Q: What surface does this antibody Fv cover on its target, a DUF1540 domain-containing protein from Enterococcus?

Target sequence: MAIYYFNKKTDARGNHEVHVISCTHCPEDALFIGVFSTCEEALHKASTTHTSKSFDGCRYCCKDCHNG

Starting Fv: VH: QVQLVQSGAEVKKPGASVKVSCKASGYTNTVQQISWVRQAPGQGIEWMGWIFDLGGSKNYAQKVQGRVTMTTDRSTSTAYMDLRSLRSDDTAVYYCARKFYDILPDGRLKIPDDVWGQGTTVTVSS VL: DVVMTQSPLSLPVTLGQPASISCRSSQSLLDDNGNTYLNWFQQRPGQSPRRLIYKVSNRSSGVPDRFSGSGSGTDFTLKISRVEAEDVGFYYCMQSFGESYTFGGGTKVEIK

Predicted structure:
């Protein structure tokens, strides 16, 4: 289980990056998602909560969920 | 205003173990990252590892991998660093530092500055 | 591990004058999002370390504006615009790019 959050700012592709709290590449402006076992769960929660936003996993801490 | 109080000085023989505690006093928030460093006499600072008090995430420096265990107890706001198989070159002042991650009512994650403990002197000698 | 090299090892300074400390990393501390993970710490005599600067140039809360950080990639500088008596002590750079952190060897600042 880990705490997940997303960057309030979007990346170049228009996606909000999702991170675990232990990620050293922490954004300056972050929004809490919840506590999950996998980044897939966190992305699902973020997407269903924020239906107007697009999400991608951080390439460093959420590799299995990173597409950009 | 949070203060970190560490356990007292320890004198140990080679091969023994030491467990240093780090207790937060005052108000603490939902998630904490606890880092441990040490400083041998007359030398610089060496990072030993970090642990999160929620979710169980942790990482140890390679030099102490296999000899160190870091744990937390959220109910007492106390973090522990257990160093086993002590050697004379483990003689140092051990510091804890904590980052307190605040989750604001609007969901923003506020990252505060570090708060540091006063240090714990561990002496390993025959 | 990333090696952090500081210079000078000892820096005698005159009160009211500027001081400058250099730090070099063995690899770039820059990530894909444009952030650089270089920190500066101060340790006054007999005290615990304290973070002064994070992400190259951002001062931690309560740090006087006479402290400033600069640099990019692998080369970084901490400056004190006008040294005060309370600035005596050791200064360390530290990289937090990866999950394993490393400190520089330290620079002793003392009043001459």

A: The heavy chain covers strand residues Ile3, Tyr5 and Ala30 to Phe32, plus loop residues Ile21 and Ser22. The light chain meets loops at Thr24, His25, Arg59 and Tyr60. Binder residues carry H: or L:, target residues have no prefix, and numbering is sequential along each chain. All structures and outcomes here are computed, with no experimental test. Each mutant is compared with the reference, the best design so far.

Q: What does leucine in place of L:Tyr101, in CDR-L3, do?

A: The mutant is expected to be a stronger binder and becomes the reference. The tyrosine rested against Thr24, while leucine makes no steady target contact. L:Phe97 gains contact with Tyr60, but L:Asp32 loses its hydrogen bonds there. These shifts do not clearly explain the gain.

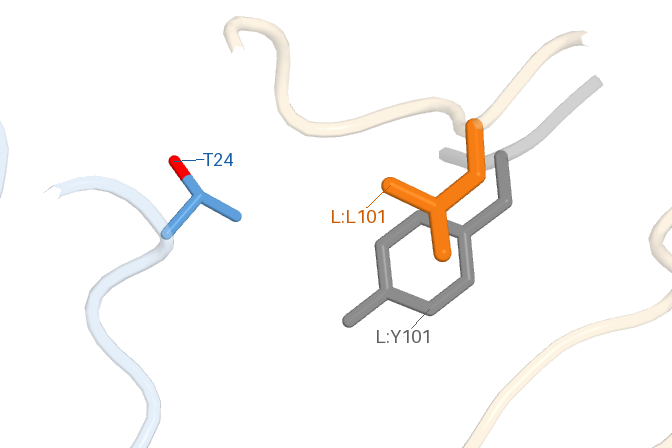
Leucine in place of L:Tyr101 near Thr24, with the old side chain gray, the new one orange and target residues blue. Here and below, any dashes link polar atoms that lie close in one sampled model; the description keeps to bonds found in a majority of the models.

Q: And tyrosine in place of L:Asp32, in CDR-L1?

A: The modelled interaction gets weaker. Tyrosine hydrogen-bonds to Glu17 and lies against Arg59 and Tyr60, but gives up the salt bridge with Arg59. That charge pairing probably matters more than the added surface.

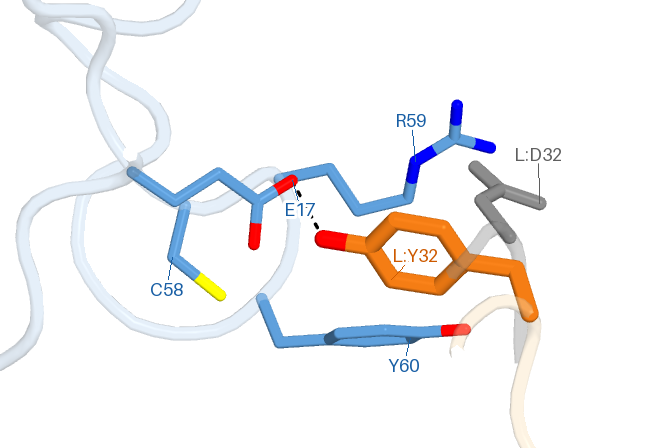
Tyrosine in place of L:Asp32, with Glu17, Arg59 and Tyr60.

Q: Next door, what about leucine in place of L:Asp31?

A: This is computed to be unfavorable. Leucine still touches His25 and Tyr60 but cannot make aspartate's hydrogen bond to His25. The bonds from L:Phe97 to His25 and from L:Asn33 to Glu17 also go, suggesting that aspartate supports a polar network.

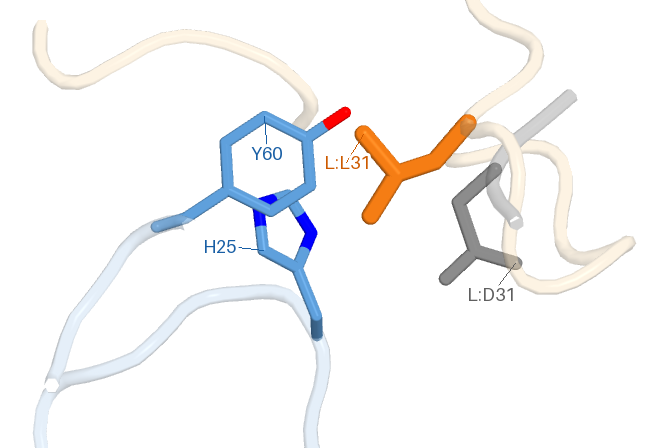
Leucine in place of L:Asp31, with His25 and Tyr60.

Q: What happens with phenylalanine in place of H:Gly55, in CDR-H2, together with proline in place of H:Gly107, in CDR-H3?

A: The mutant is expected to be a much weaker binder, and its placement is too uncertain to read contacts from. H:Gly55 only grazed Met1, while H:Gly107 made a backbone hydrogen bond with Phe32. Proline lacks an amide hydrogen and restricts the backbone, and phenylalanine might crowd its surroundings, so either could be responsible.

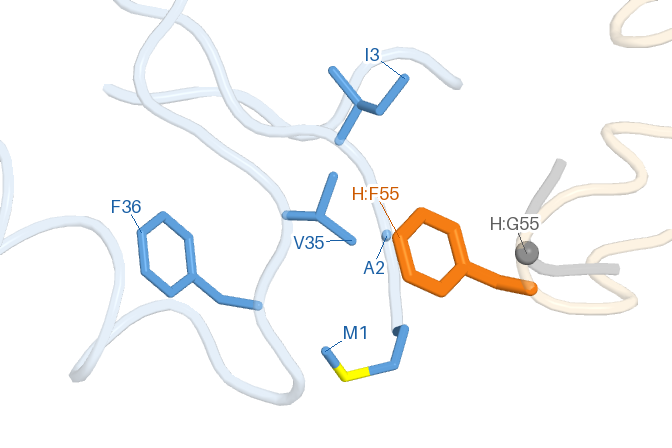
Phenylalanine in place of H:Gly55, laid onto the earlier design's pose near Met1, Ala2, Ile3 and Val35.

Q: How does alanine in place of H:Tyr101, in CDR-H3, fare?

A: The modelled interaction gets weaker, with no reliable binding arrangement. The ring lay against Ile21, and a methyl group is probably too small to replace that hydrophobic contact.

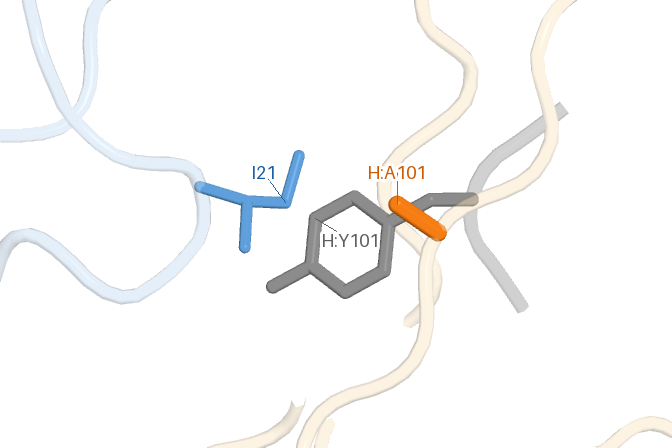
Alanine in place of H:Tyr101, with Ile21.

Q: What about phenylalanine in place of H:Leu54, in CDR-H2?

A: The change is computed to be favorable and enters the reference. Leucine only brushed Ile3, whereas phenylalanine settles against both Ile3 and Val35. The larger ring appears to cover this hydrophobic strand surface better.

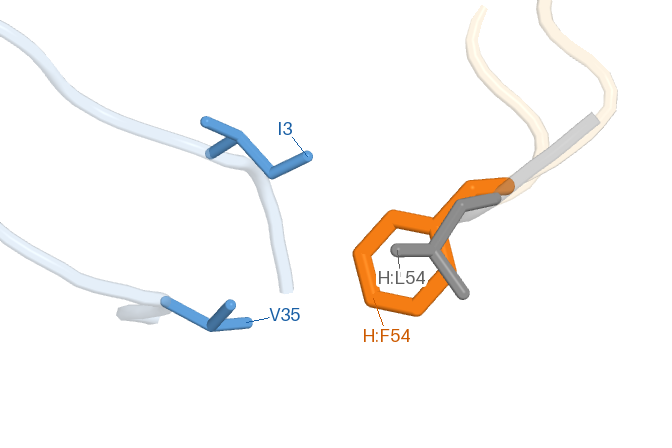
Phenylalanine in place of H:Leu54, with Ile3 and Val35.

Q: And glutamine in place of L:Tyr37, in CDR-L1?

A: A weaker binder is expected. Glutamine keeps tyrosine's contact with His25 and hydrogen-bonds to the Thr24 backbone, but L:Phe97 loses its own bond to Thr24, and H:Ile111 leaves Cys26. The new bond seems not to repay those losses.

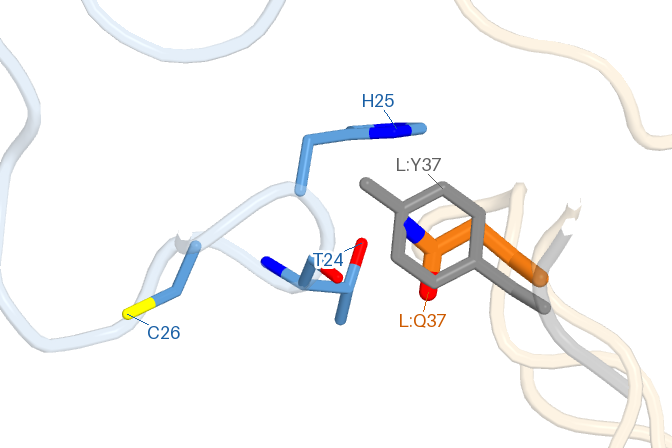
Glutamine in place of L:Tyr37, with Thr24, His25 and Cys26.

Q: What does phenylalanine in place of H:Ser57, in CDR-H2, do?

A: It is computed to be unfavorable. Serine hardly reached Ser22; the ring meets Ala2 instead, while L:Phe97 loses contact with Tyr60. The extra bulk may shift the binder for little return.

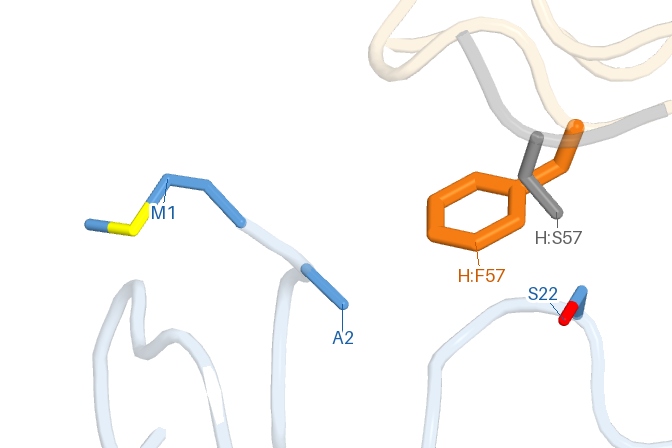
Phenylalanine in place of H:Ser57, with Met1, Ala2 and Ser22.

Q: How about phenylalanine in place of H:Leu109, in CDR-H3, with glutamate in place of L:Gly98, in CDR-L3?

A: The modelled interaction gets stronger, and both changes join the reference. Phenylalanine keeps leucine's contacts with Tyr5 and Ala30, including the backbone hydrogen bond to Ala30, and also reaches Phe32. Nearby, H:Lys110 gains a salt bridge with Asp29, and H:Ile111 meets Pro27. Glutamate, like glycine, only skims Thr24. Fuller aromatic packing is a plausible explanation, but neither change can be credited alone.

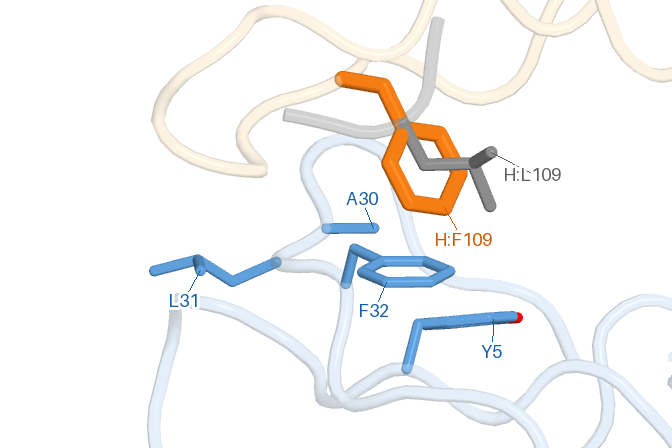
Phenylalanine in place of H:Leu109, with Tyr5, Ala30 and Phe32.

Q: What about arginine in place of L:Tyr37?

A: This mutant is expected to be a much weaker binder. Arginine still touches His25 and hydrogen-bonds to the backbone of His25 and Cys26. However, L:Lys55 loses its bond to Cys26, and H:Ile111 leaves Pro27. A positive charge here may displace the lysine.

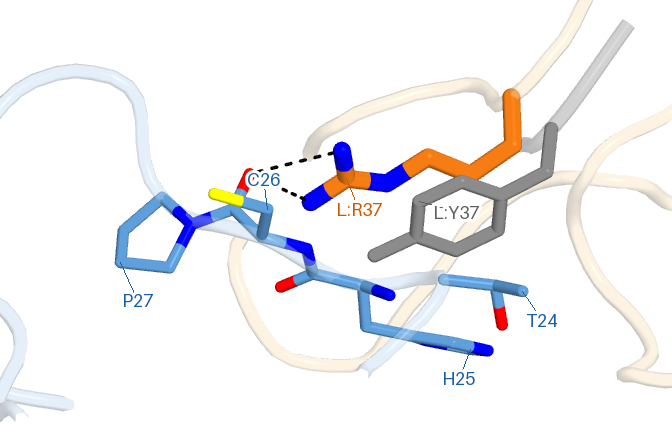
Arginine in place of L:Tyr37, with His25, Cys26 and Pro27.

Q: And phenylalanine in place of H:Tyr101?

A: Predicted binding is about the same, so the reference keeps tyrosine. Either ring rests against Ile21. Taken with the alanine mutant, this suggests that the ring matters and the hydroxyl is dispensable.

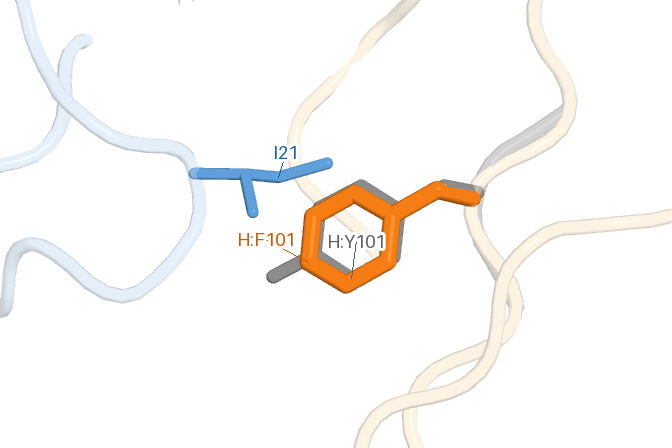
Phenylalanine in place of H:Tyr101, with Ile21.

Q: How does tyrosine in place of L:Asp31 fare?

A: The modelled interaction gets weaker. Tyrosine touches His25 and Tyr60 and hydrogen-bonds to Glu17, and neighbors gain bonds to the target's backbone. Yet, as with leucine, the bond to His25 disappears, along with that between L:Asn33 and Glu17. The small aspartate seems to suit this network better.

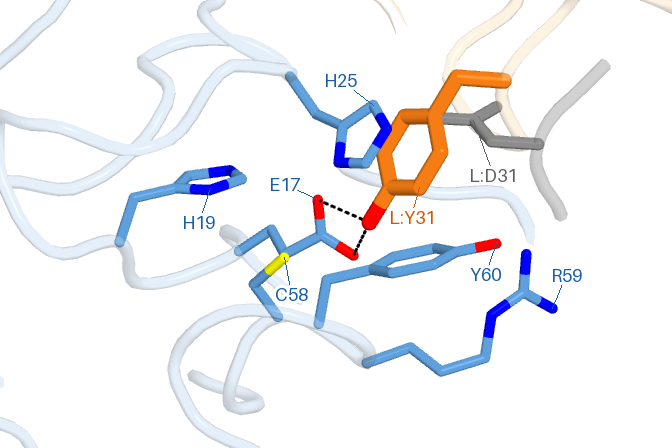
Tyrosine in place of L:Asp31, with Glu17, His25 and Tyr60.

Q: What does valine in place of L:Tyr37 do?

A: It is computed to be unfavorable. Valine scarcely reaches Thr24 or His25, and the salt bridges from H:Lys110 to Asp29 and from L:Lys55 to Glu28 are lost. It is probably too short to support this stretch of the interface as tyrosine does.

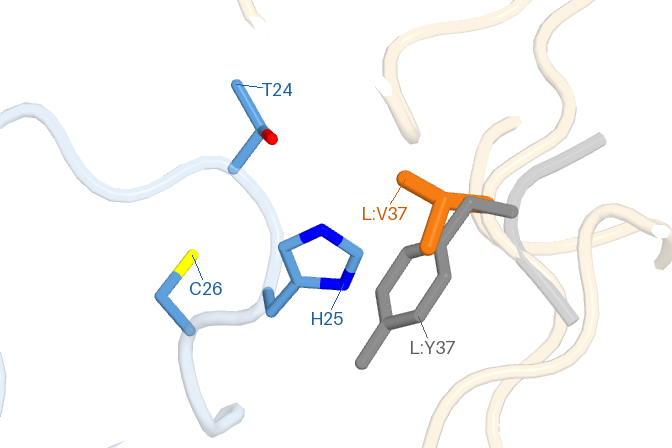
Valine in place of L:Tyr37, with Thr24, His25 and Cys26.

Q: And tyrosine in place of H:Arg108, in CDR-H3?

A: The mutant is expected to be a stronger binder and becomes the reference. Arginine held its positive charge close to that of Lys8. Tyrosine lies against Lys8 and Asp29 and hydrogen-bonds to Asp29, so it likely both relieves repulsion and improves the fit.

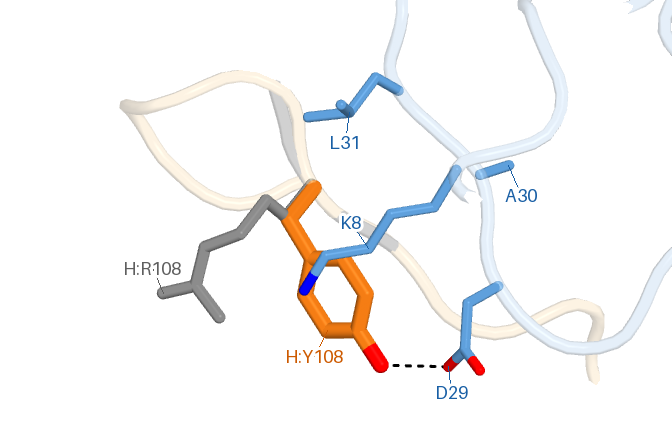
Tyrosine in place of H:Arg108, with Lys8 and Asp29.

Q: What about leucine in place of H:Phe109 together with glutamate in place of L:Tyr37?

A: The modelled interaction gets much weaker. Leucine keeps Tyr5 and Ala30 but misses Phe32, while glutamate still touches His25. H:Lys110 loses its salt bridge with Asp29, and H:Ile111 leaves Tyr5 and Cys26. Reduced packing and a poorly placed charge could both contribute; their effects cannot be separated.

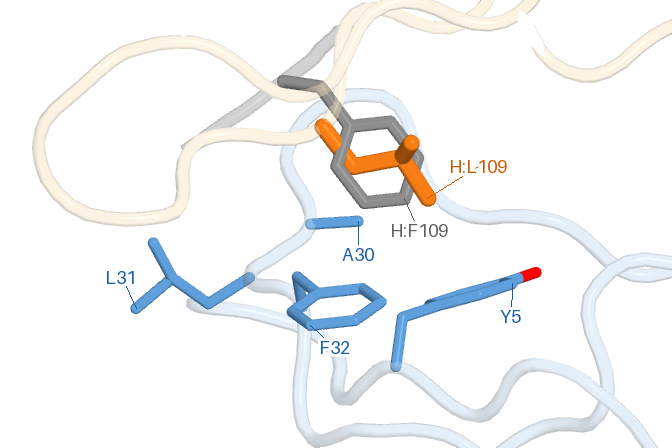
Leucine in place of H:Phe109, with Tyr5, Ala30 and Phe32.

Q: How does histidine in place of L:Tyr37 fare?

A: It is computed to be strongly unfavorable. Histidine keeps the contact with His25 and adds a hydrogen bond to it, while L:Asp31 no longer rests against His25. A polar ring may disturb that neighborhood, though the contacts hardly explain so large an effect.

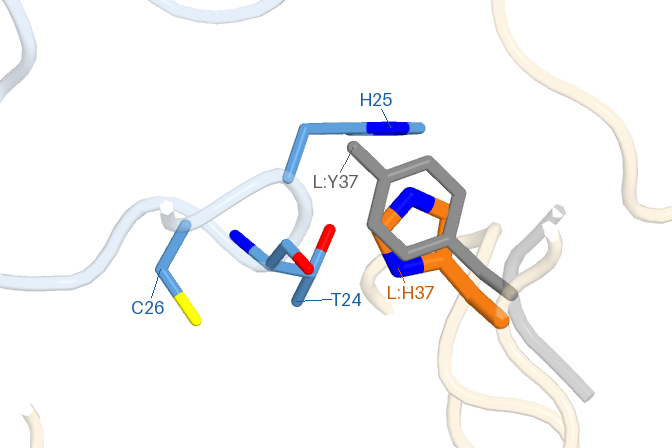
Histidine in place of L:Tyr37, with Thr24, His25 and Cys26.

Q: And leucine in place of L:Tyr37?

A: The modelled interaction is essentially unchanged, so tyrosine stays. Leucine preserves the contact with His25; L:Asp32 gains contact with Tyr60, while L:Phe97 loses its bond to Thr24. This position apparently needs enough nonpolar bulk to reach His25, with or without a ring.

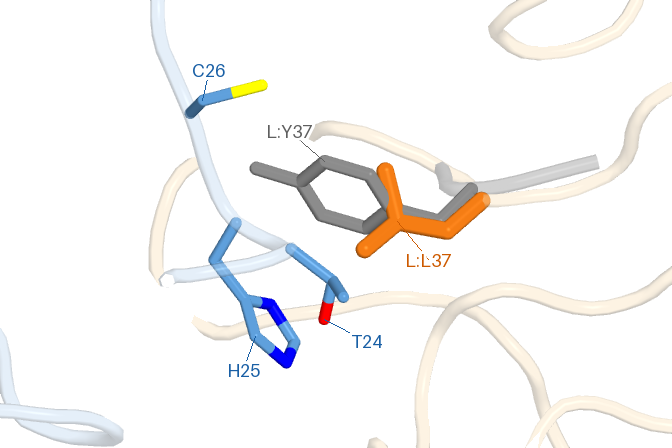
Leucine in place of L:Tyr37, with Thr24, His25 and Cys26.

Q: Which design is best overall?

A: It is the reference carrying H:Phe54, H:Tyr108, H:Phe109, L:Glu98 and L:Leu101. It has a confidently modelled interface and is expected to be a much stronger binder than the start.

Its sequence: VH: QVQLVQSGAEVKKPGASVKVSCKASGYTNTVQQISWVRQAPGQGIEWMGWIFDFGGSKNYAQKVQGRVTMTTDRSTSTAYMDLRSLRSDDTAVYYCARKFYDILPDGYFKIPDDVWGQGTTVTVSS VL: DVVMTQSPLSLPVTLGQPASISCRSSQSLLDDNGNTYLNWFQQRPGQSPRRLIYKVSNRSSGVPDRFSGSGSGTDFTLKISRVEAEDVGFYYCMQSFEESLTFGGGTKVEIK

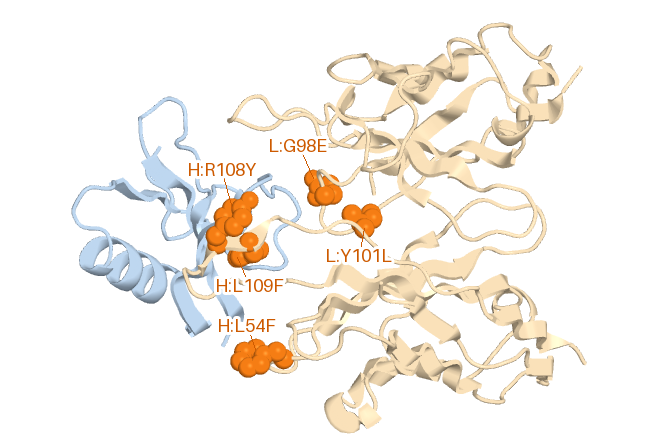
The final complex, with the target pale blue, the binder pale orange and side chains that differ from the start as orange spheres.

Q: So what does this target want from a binder?

A: The predictions favor aromatic heavy-chain residues over its hydrophobic patches: phenylalanine at H:54 against Ile3 and Val35, tyrosine or phenylalanine at H:101 against Ile21, and probably phenylalanine at H:109 against Tyr5 and Phe32. Beside Lys8 and Asp29, they prefer tyrosine to arginine at H:108. The best design also keeps backbone hydrogen bonds from H:107, H:109 and H:111 to Phe32, Ala30 and Glu28.

On the light chain, they favor aspartate at L:31 for His25, aspartate at L:32 for Arg59, and tyrosine or leucine at L:37, with leucine preferred to tyrosine at L:101. They argue against bulky replacements for those aspartates, short or strongly polar side chains at L:37, alanine at H:101, phenylalanine at H:57, and the pairing of phenylalanine at H:55 with proline at H:107. In these models, a new hydrogen bond is often a poor trade when established contacts around it are lost.